# A helical minibinder on the sheet of a PaaI family thioesterase

The starting design is a 93-residue minibinder that lays two helices across the β-strands and an adjoining loop of a PaaI family thioesterase from Hyphomicrobiales.

Target sequence: MSKPIVPGFSTDQAPATAKWLGMDVVSWDREAGKLRVSFDPPRDVINFGGVVQGGFLVAMMDDAMGFNAFISLGMKNAQASIDIHTHFFRPVAYGRTEVEARIVRAGRSVAFLEAELFDKDGVMAARAVSSSKLTPIGGGSGDRKAAGA

Starting binder sequence: SGLTPEEEAQAELEEFIEHFEDMIGVAEDILRASKTGDFERVDRLLDVLLNAVSSIRAALEESGVEPNEELREKDRELNRLLDELKEGRRRRQ

The structures and binding effects described here, however plausible, are predictions and have not been measured.

Helix 1 of the binder supplies acids: E18 and E21 pair with target R108, D29 pairs with target R105, and D22 hydrogen-bonds to the target backbone from R108 to V110. Binder V26 rests against target R105 and F112. On helix 2, V48, L49 and A52 gather around target F112, while N51 hydrogen-bonds to target D83 and H85.

Each step mutates the parent, meaning the best design so far, and is judged against it.

## Helix 2 and the face of the sheet

With I56F present, the binder's predicted hold on the target stays about the same. Binder I56 only grazes target V110, whereas phenylalanine lies against both I82 and V110 of the target. The added nonpolar contact brings no clear benefit, and the parent is unchanged.

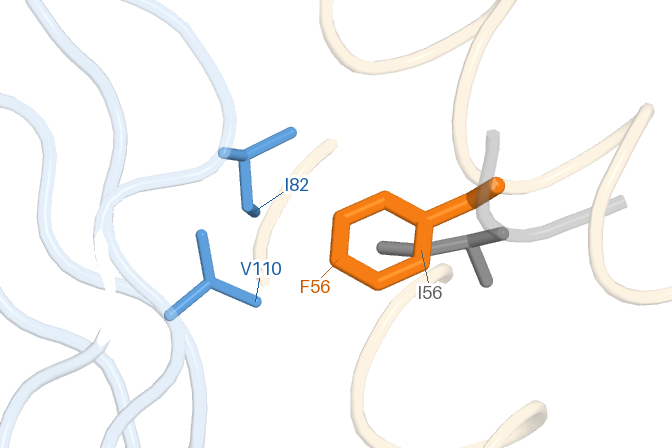
I56F is shown near target I82 and V110, with the old side chain gray, the new one orange and target residues blue. Dashes in these pictures mark polar contacts in a single prediction; the text follows the consensus of the predictions, so the two can differ.

The next step makes V48Q, and predicted affinity improves greatly. Valine sits among target H85, F112, V129, S130 and S131. Glutamine keeps the contact with target V129 and hydrogen-bonds to the backbone of target L113.

The pose shifts as well. Binder E15 gains a salt bridge to target K133, D22 a backbone hydrogen bond to target R105, and M23 a contact with target F112. Binder E18 leaves target R108, and D29 keeps only its salt bridge to target R105. The gain may owe as much to this reseating as to the amide's own bond. V48Q is carried forward.

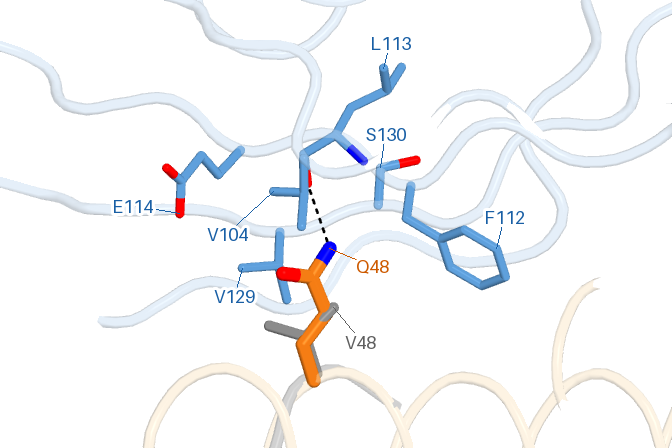
V48Q is shown near target F112, L113 and V129, with the old binder laid onto the new pose.

Under evaluation next is L45D, and the result is modelled as a far looser binder than the parent. Binder L45 only brushes target V104, yet with aspartate no reliable pose emerges. A likely reason is the cost of stripping water from a carboxylate beside a nonpolar patch. Leucine stays.

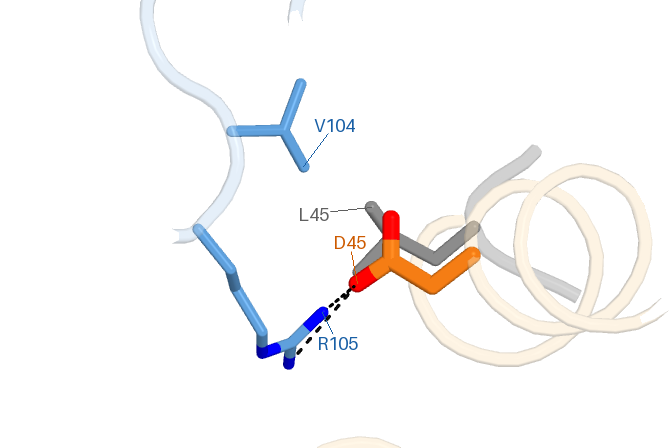
L45D is shown beside target V104 and R105.

For E7H+I56V, the computed binding outlook is strongly negative. Binder position 7 has no lasting target contact in either form, and valine at 56 touches target I82 as isoleucine does in the parent. The contacts do not explain the loss, and neither mutation can be singled out or is kept.

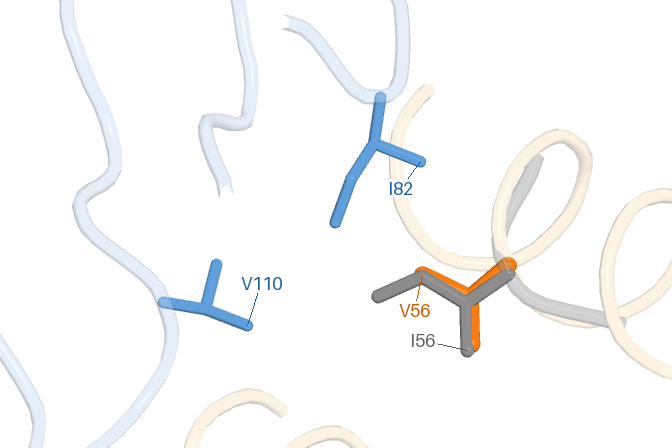
I56V is shown beside target I82 and V110.

With E8R+Q48L in place, the binder's hold is expected to loosen. Binder position 8 loses only a glancing contact with target A149. Leucine at 48 cannot make glutamine's hydrogen bond to target L113, and settles on much the same patch that valine occupied, plus target D83.

The pose shifts, restoring binder E18's bridge to target R108 and removing the contacts that binder E15, D22 and M23 gained with V48Q. This suggests that glutamine helps set the binder's position, although E8R may share in the loss. The parent keeps E8 and Q48.

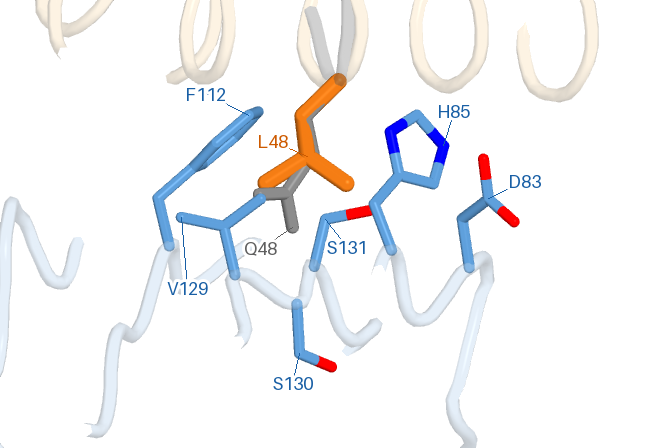
Q48L is shown among target D83, H85, F112 and V129, with the old binder laid onto the new pose.

## Helix 1 and the target's basic residues

The step to E21Q lowers predicted affinity. Binder E21 forms a salt bridge with target R108, while the similarly sized but neutral glutamine finds no steady partner. Binder E18 takes up a bridge to that arginine, and M23 loses contact with target F112. Either the missing charge or the altered packing could contribute, and the mutation is dropped.

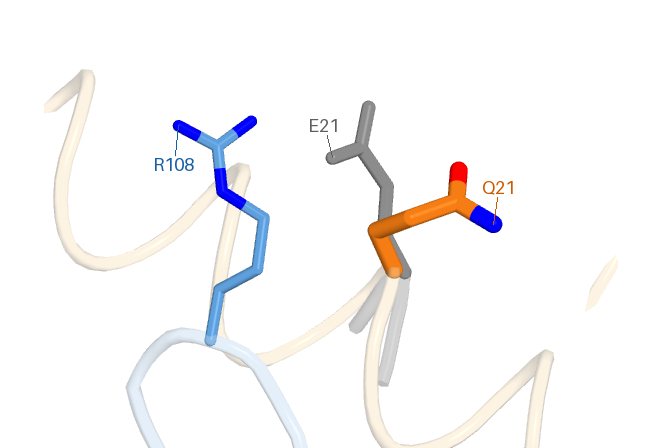
E21Q is shown beside target R108.

When D29E is evaluated, the predicted binding is far weaker than the parent's. Binder D29 pairs with target R105, but the glutamate variant cannot be placed on the target with confidence. Since the charge is unchanged, the extra methylene presumably spoils the geometry of the pair. Aspartate is retained.

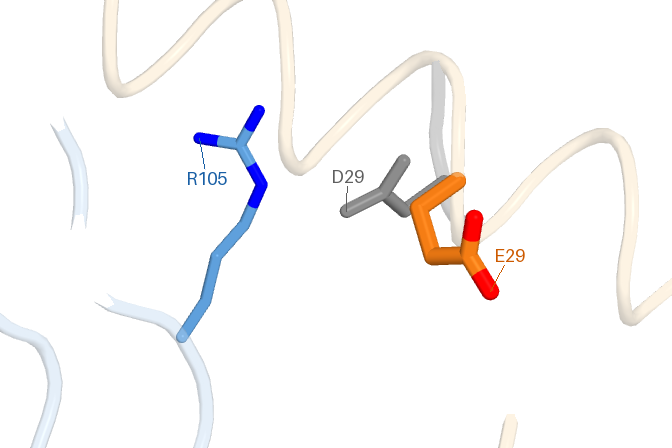
D29E is shown beside target R105, with the variant laid onto the parent's pose.

The outlook for A11S+H19I is negative for predicted binding. Binder position 11 makes no steady contact before or after. Binder H19 hydrogen-bonds to target S109 and touches target V110. Isoleucine keeps the latter contact and reaches target K133, but gives up the hydrogen bond, while binder L45 settles against target V104. The lost polar bond is a plausible cause, though the pair leaves that unproven. Neither mutation is kept.

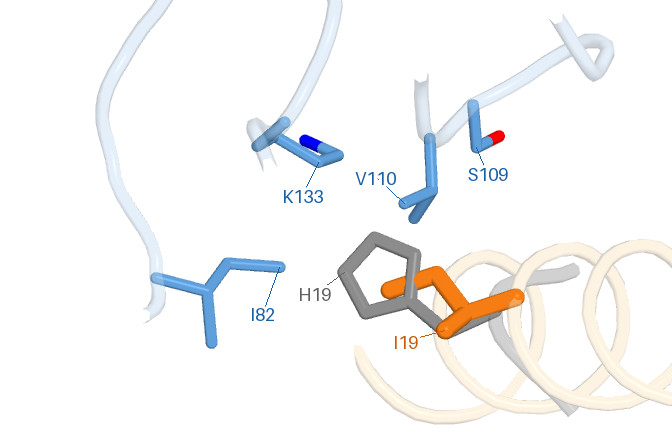
H19I is shown among target I82, S109, V110 and K133.

## The patch around target V104, R105 and F112

Provided E21S+V26M is present, the binder's hold is predicted to tighten greatly. Serine gives up the salt bridge to target R108. Methionine keeps valine's contacts with target R105 and F112 and extends to target V104, as a longer, flexible nonpolar chain can.

Nearby, binder D22 gains contact with target V110 and G25 forms a backbone hydrogen bond to target R105, while M23 leaves target F112. This step alone cannot divide the credit between the mutations. Both join V48Q in the new parent.

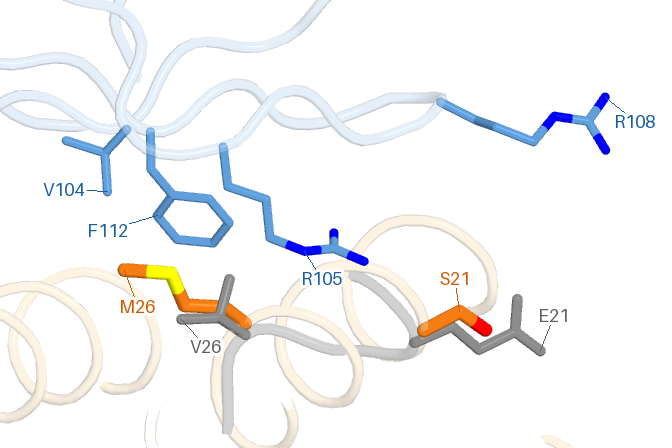
E21S+V26M is shown with target V104, R105, R108 and F112.

Next comes G25K, and computed affinity falls. Lysine lies against target R105, but the backbone hydrogen bond made by glycine disappears. Glycine probably allows a close approach that a long, positive side chain hinders beside an arginine. The parent stands.

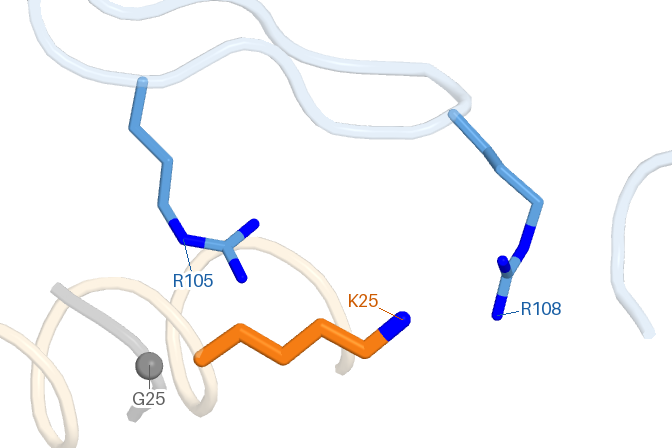
G25K is shown beside target R105 and R108.

The reversion M26V yields a binder predicted to be far looser than the parent. Valine still touches target R105 and F112 but falls short of target V104, which binder L45 now meets. The contacts recently gained by binder D22 and G25 vanish. Because binder S21 remains, this step isolates methionine and points to it as the main source of the earlier gain. M26 is retained.

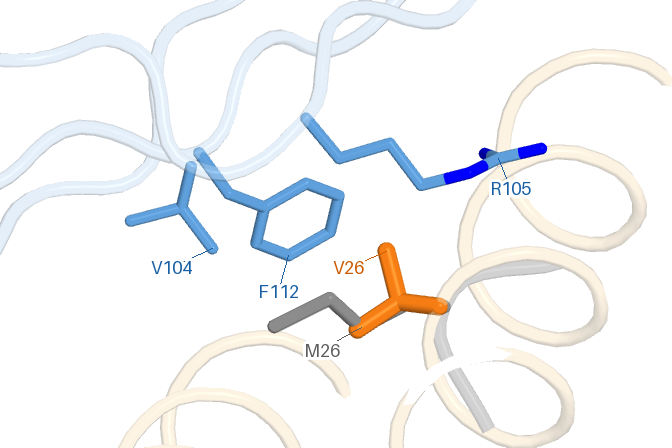
M26V is shown against target V104, R105 and F112.

For M26W+Q48Y, the modelled binding outlook is much poorer. Tryptophan meets the same target residues as methionine. Tyrosine touches target V104, E114 and V129, trading the bond to the backbone of target L113 for one to target E114. Binder D22 also loses its packing against target V110. The rings may crowd the interface, or the lost backbone bond may matter most. Both are discarded.

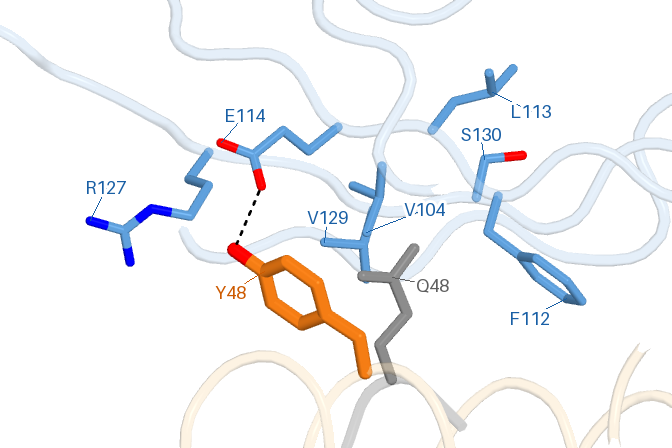
Q48Y is shown among target V104, L113, E114 and V129.

With D22K+M26A, the predicted hold loosens sharply, and no dependable pose remains. In the parent, binder D22 hydrogen-bonds to target S109 and the surrounding backbone, a setting well suited to a carboxylate. Lysine cannot accept such bonds and brings positive charge near the target's arginines, while alanine removes most of methionine's packing surface. Either could account for the loss, and neither is kept.

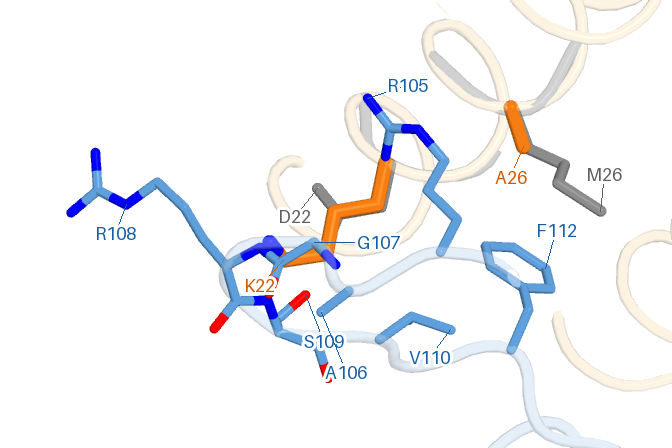
D22K+M26A is shown along target R105 to V110 and F112, with the variant laid onto the parent's pose.

The step to M26D reduces predicted affinity greatly. Methionine's packing against target V104, R105 and F112 gives way to an uncertain placement of the whole binder. An acid might seem a good partner for the arginine, but this site appears to need nonpolar reach. Methionine stays.

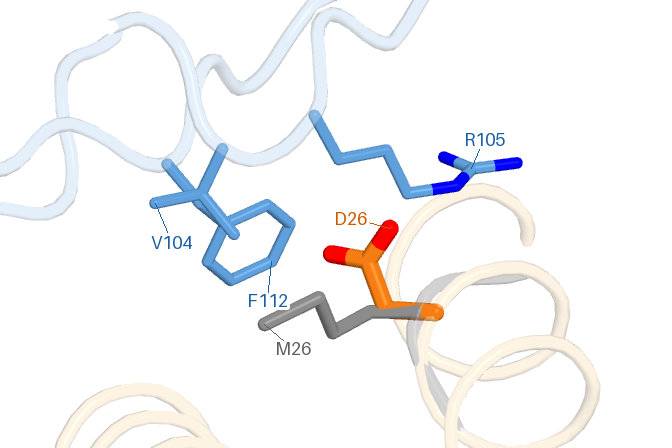
M26D is shown near target V104, R105 and F112, with the variant laid onto the parent's pose.

## The polar margins

Evaluated together, D29A+S55R give a binder expected to be far weaker than the parent, with no trustworthy pose. Alanine removes the acid that pairs with target R105. Arginine replaces a small serine hydrogen-bonded to target D83, and may be too bulky despite its complementary charge. The result fits the sensitivity of binder position 29 seen earlier, but does not isolate it. The parent is unchanged.

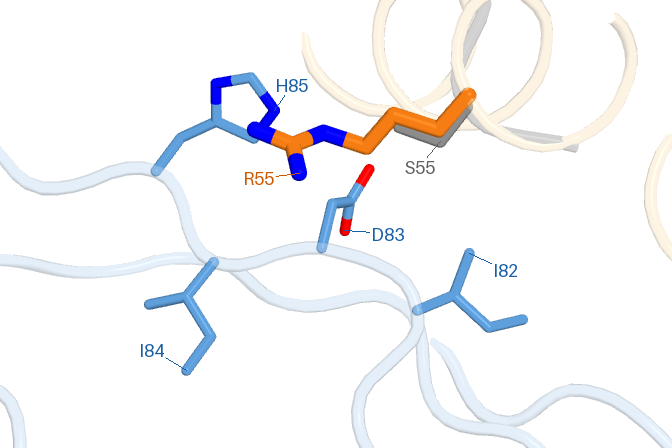
S55R is shown near target I82, D83, I84 and H85, with the variant laid onto the parent's pose.

For H19D, the predicted binding outlook is about neutral. Unlike isoleucine, aspartate preserves histidine's hydrogen bonds to target S109, and it still touches target V110. It gains a salt bridge to target K133 as binder E15 loses its own, so the two may cancel. At target D83, binder A52 gains a backbone hydrogen bond and S55 loses packing. The parent keeps histidine.

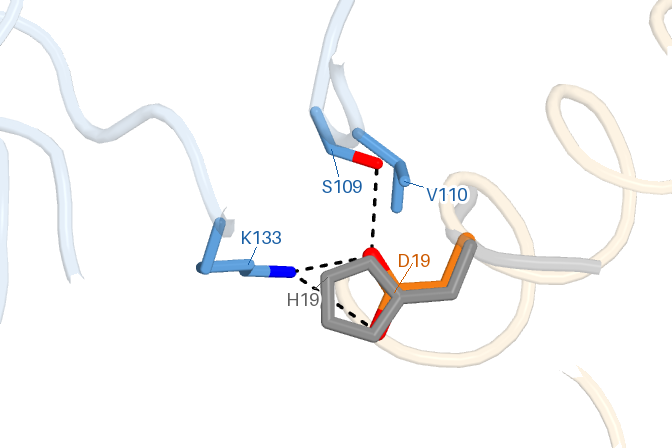
H19D is shown beside target S109, V110 and K133.

## The interface as a whole

The best design carries E21S+V26M+V48Q. It has a confidently modelled interface and is predicted to bind far better than the starting design.

Final binder sequence: SGLTPEEEAQAELEEFIEHFSDMIGMAEDILRASKTGDFERVDRLLDQLLNAVSSIRAALEESGVEPNEELREKDRELNRLLDELKEGRRRRQ

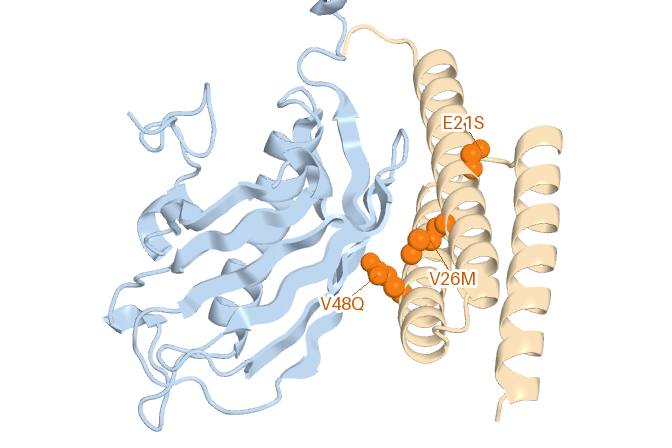
The final complex is shown with the target pale blue, the binder pale orange and the side chains that differ from the start as orange spheres.

The predictions favor a long, flexible nonpolar side chain at binder position 26, where methionine spans target V104, R105 and F112, and glutamine at 48 to bond with the backbone of target L113. They favor keeping binder D22 against the target loop, the short acid D29 opposite target R105, and glycine at 25. Binder position 19 appears to need a hydrogen-bonding partner for target S109, either histidine or aspartate. The acid at binder 21 can be spared once M26 is present, although neutralizing it alone is unfavorable.

The predictions disfavor aspartate at binder 26 or 45, a shorter side chain at 26, a longer acid at 29 and lysine at 25. Large aromatics at binder 26 and 48 fare poorly together, and extra bulk at 56 offers no clear gain in the starting pose.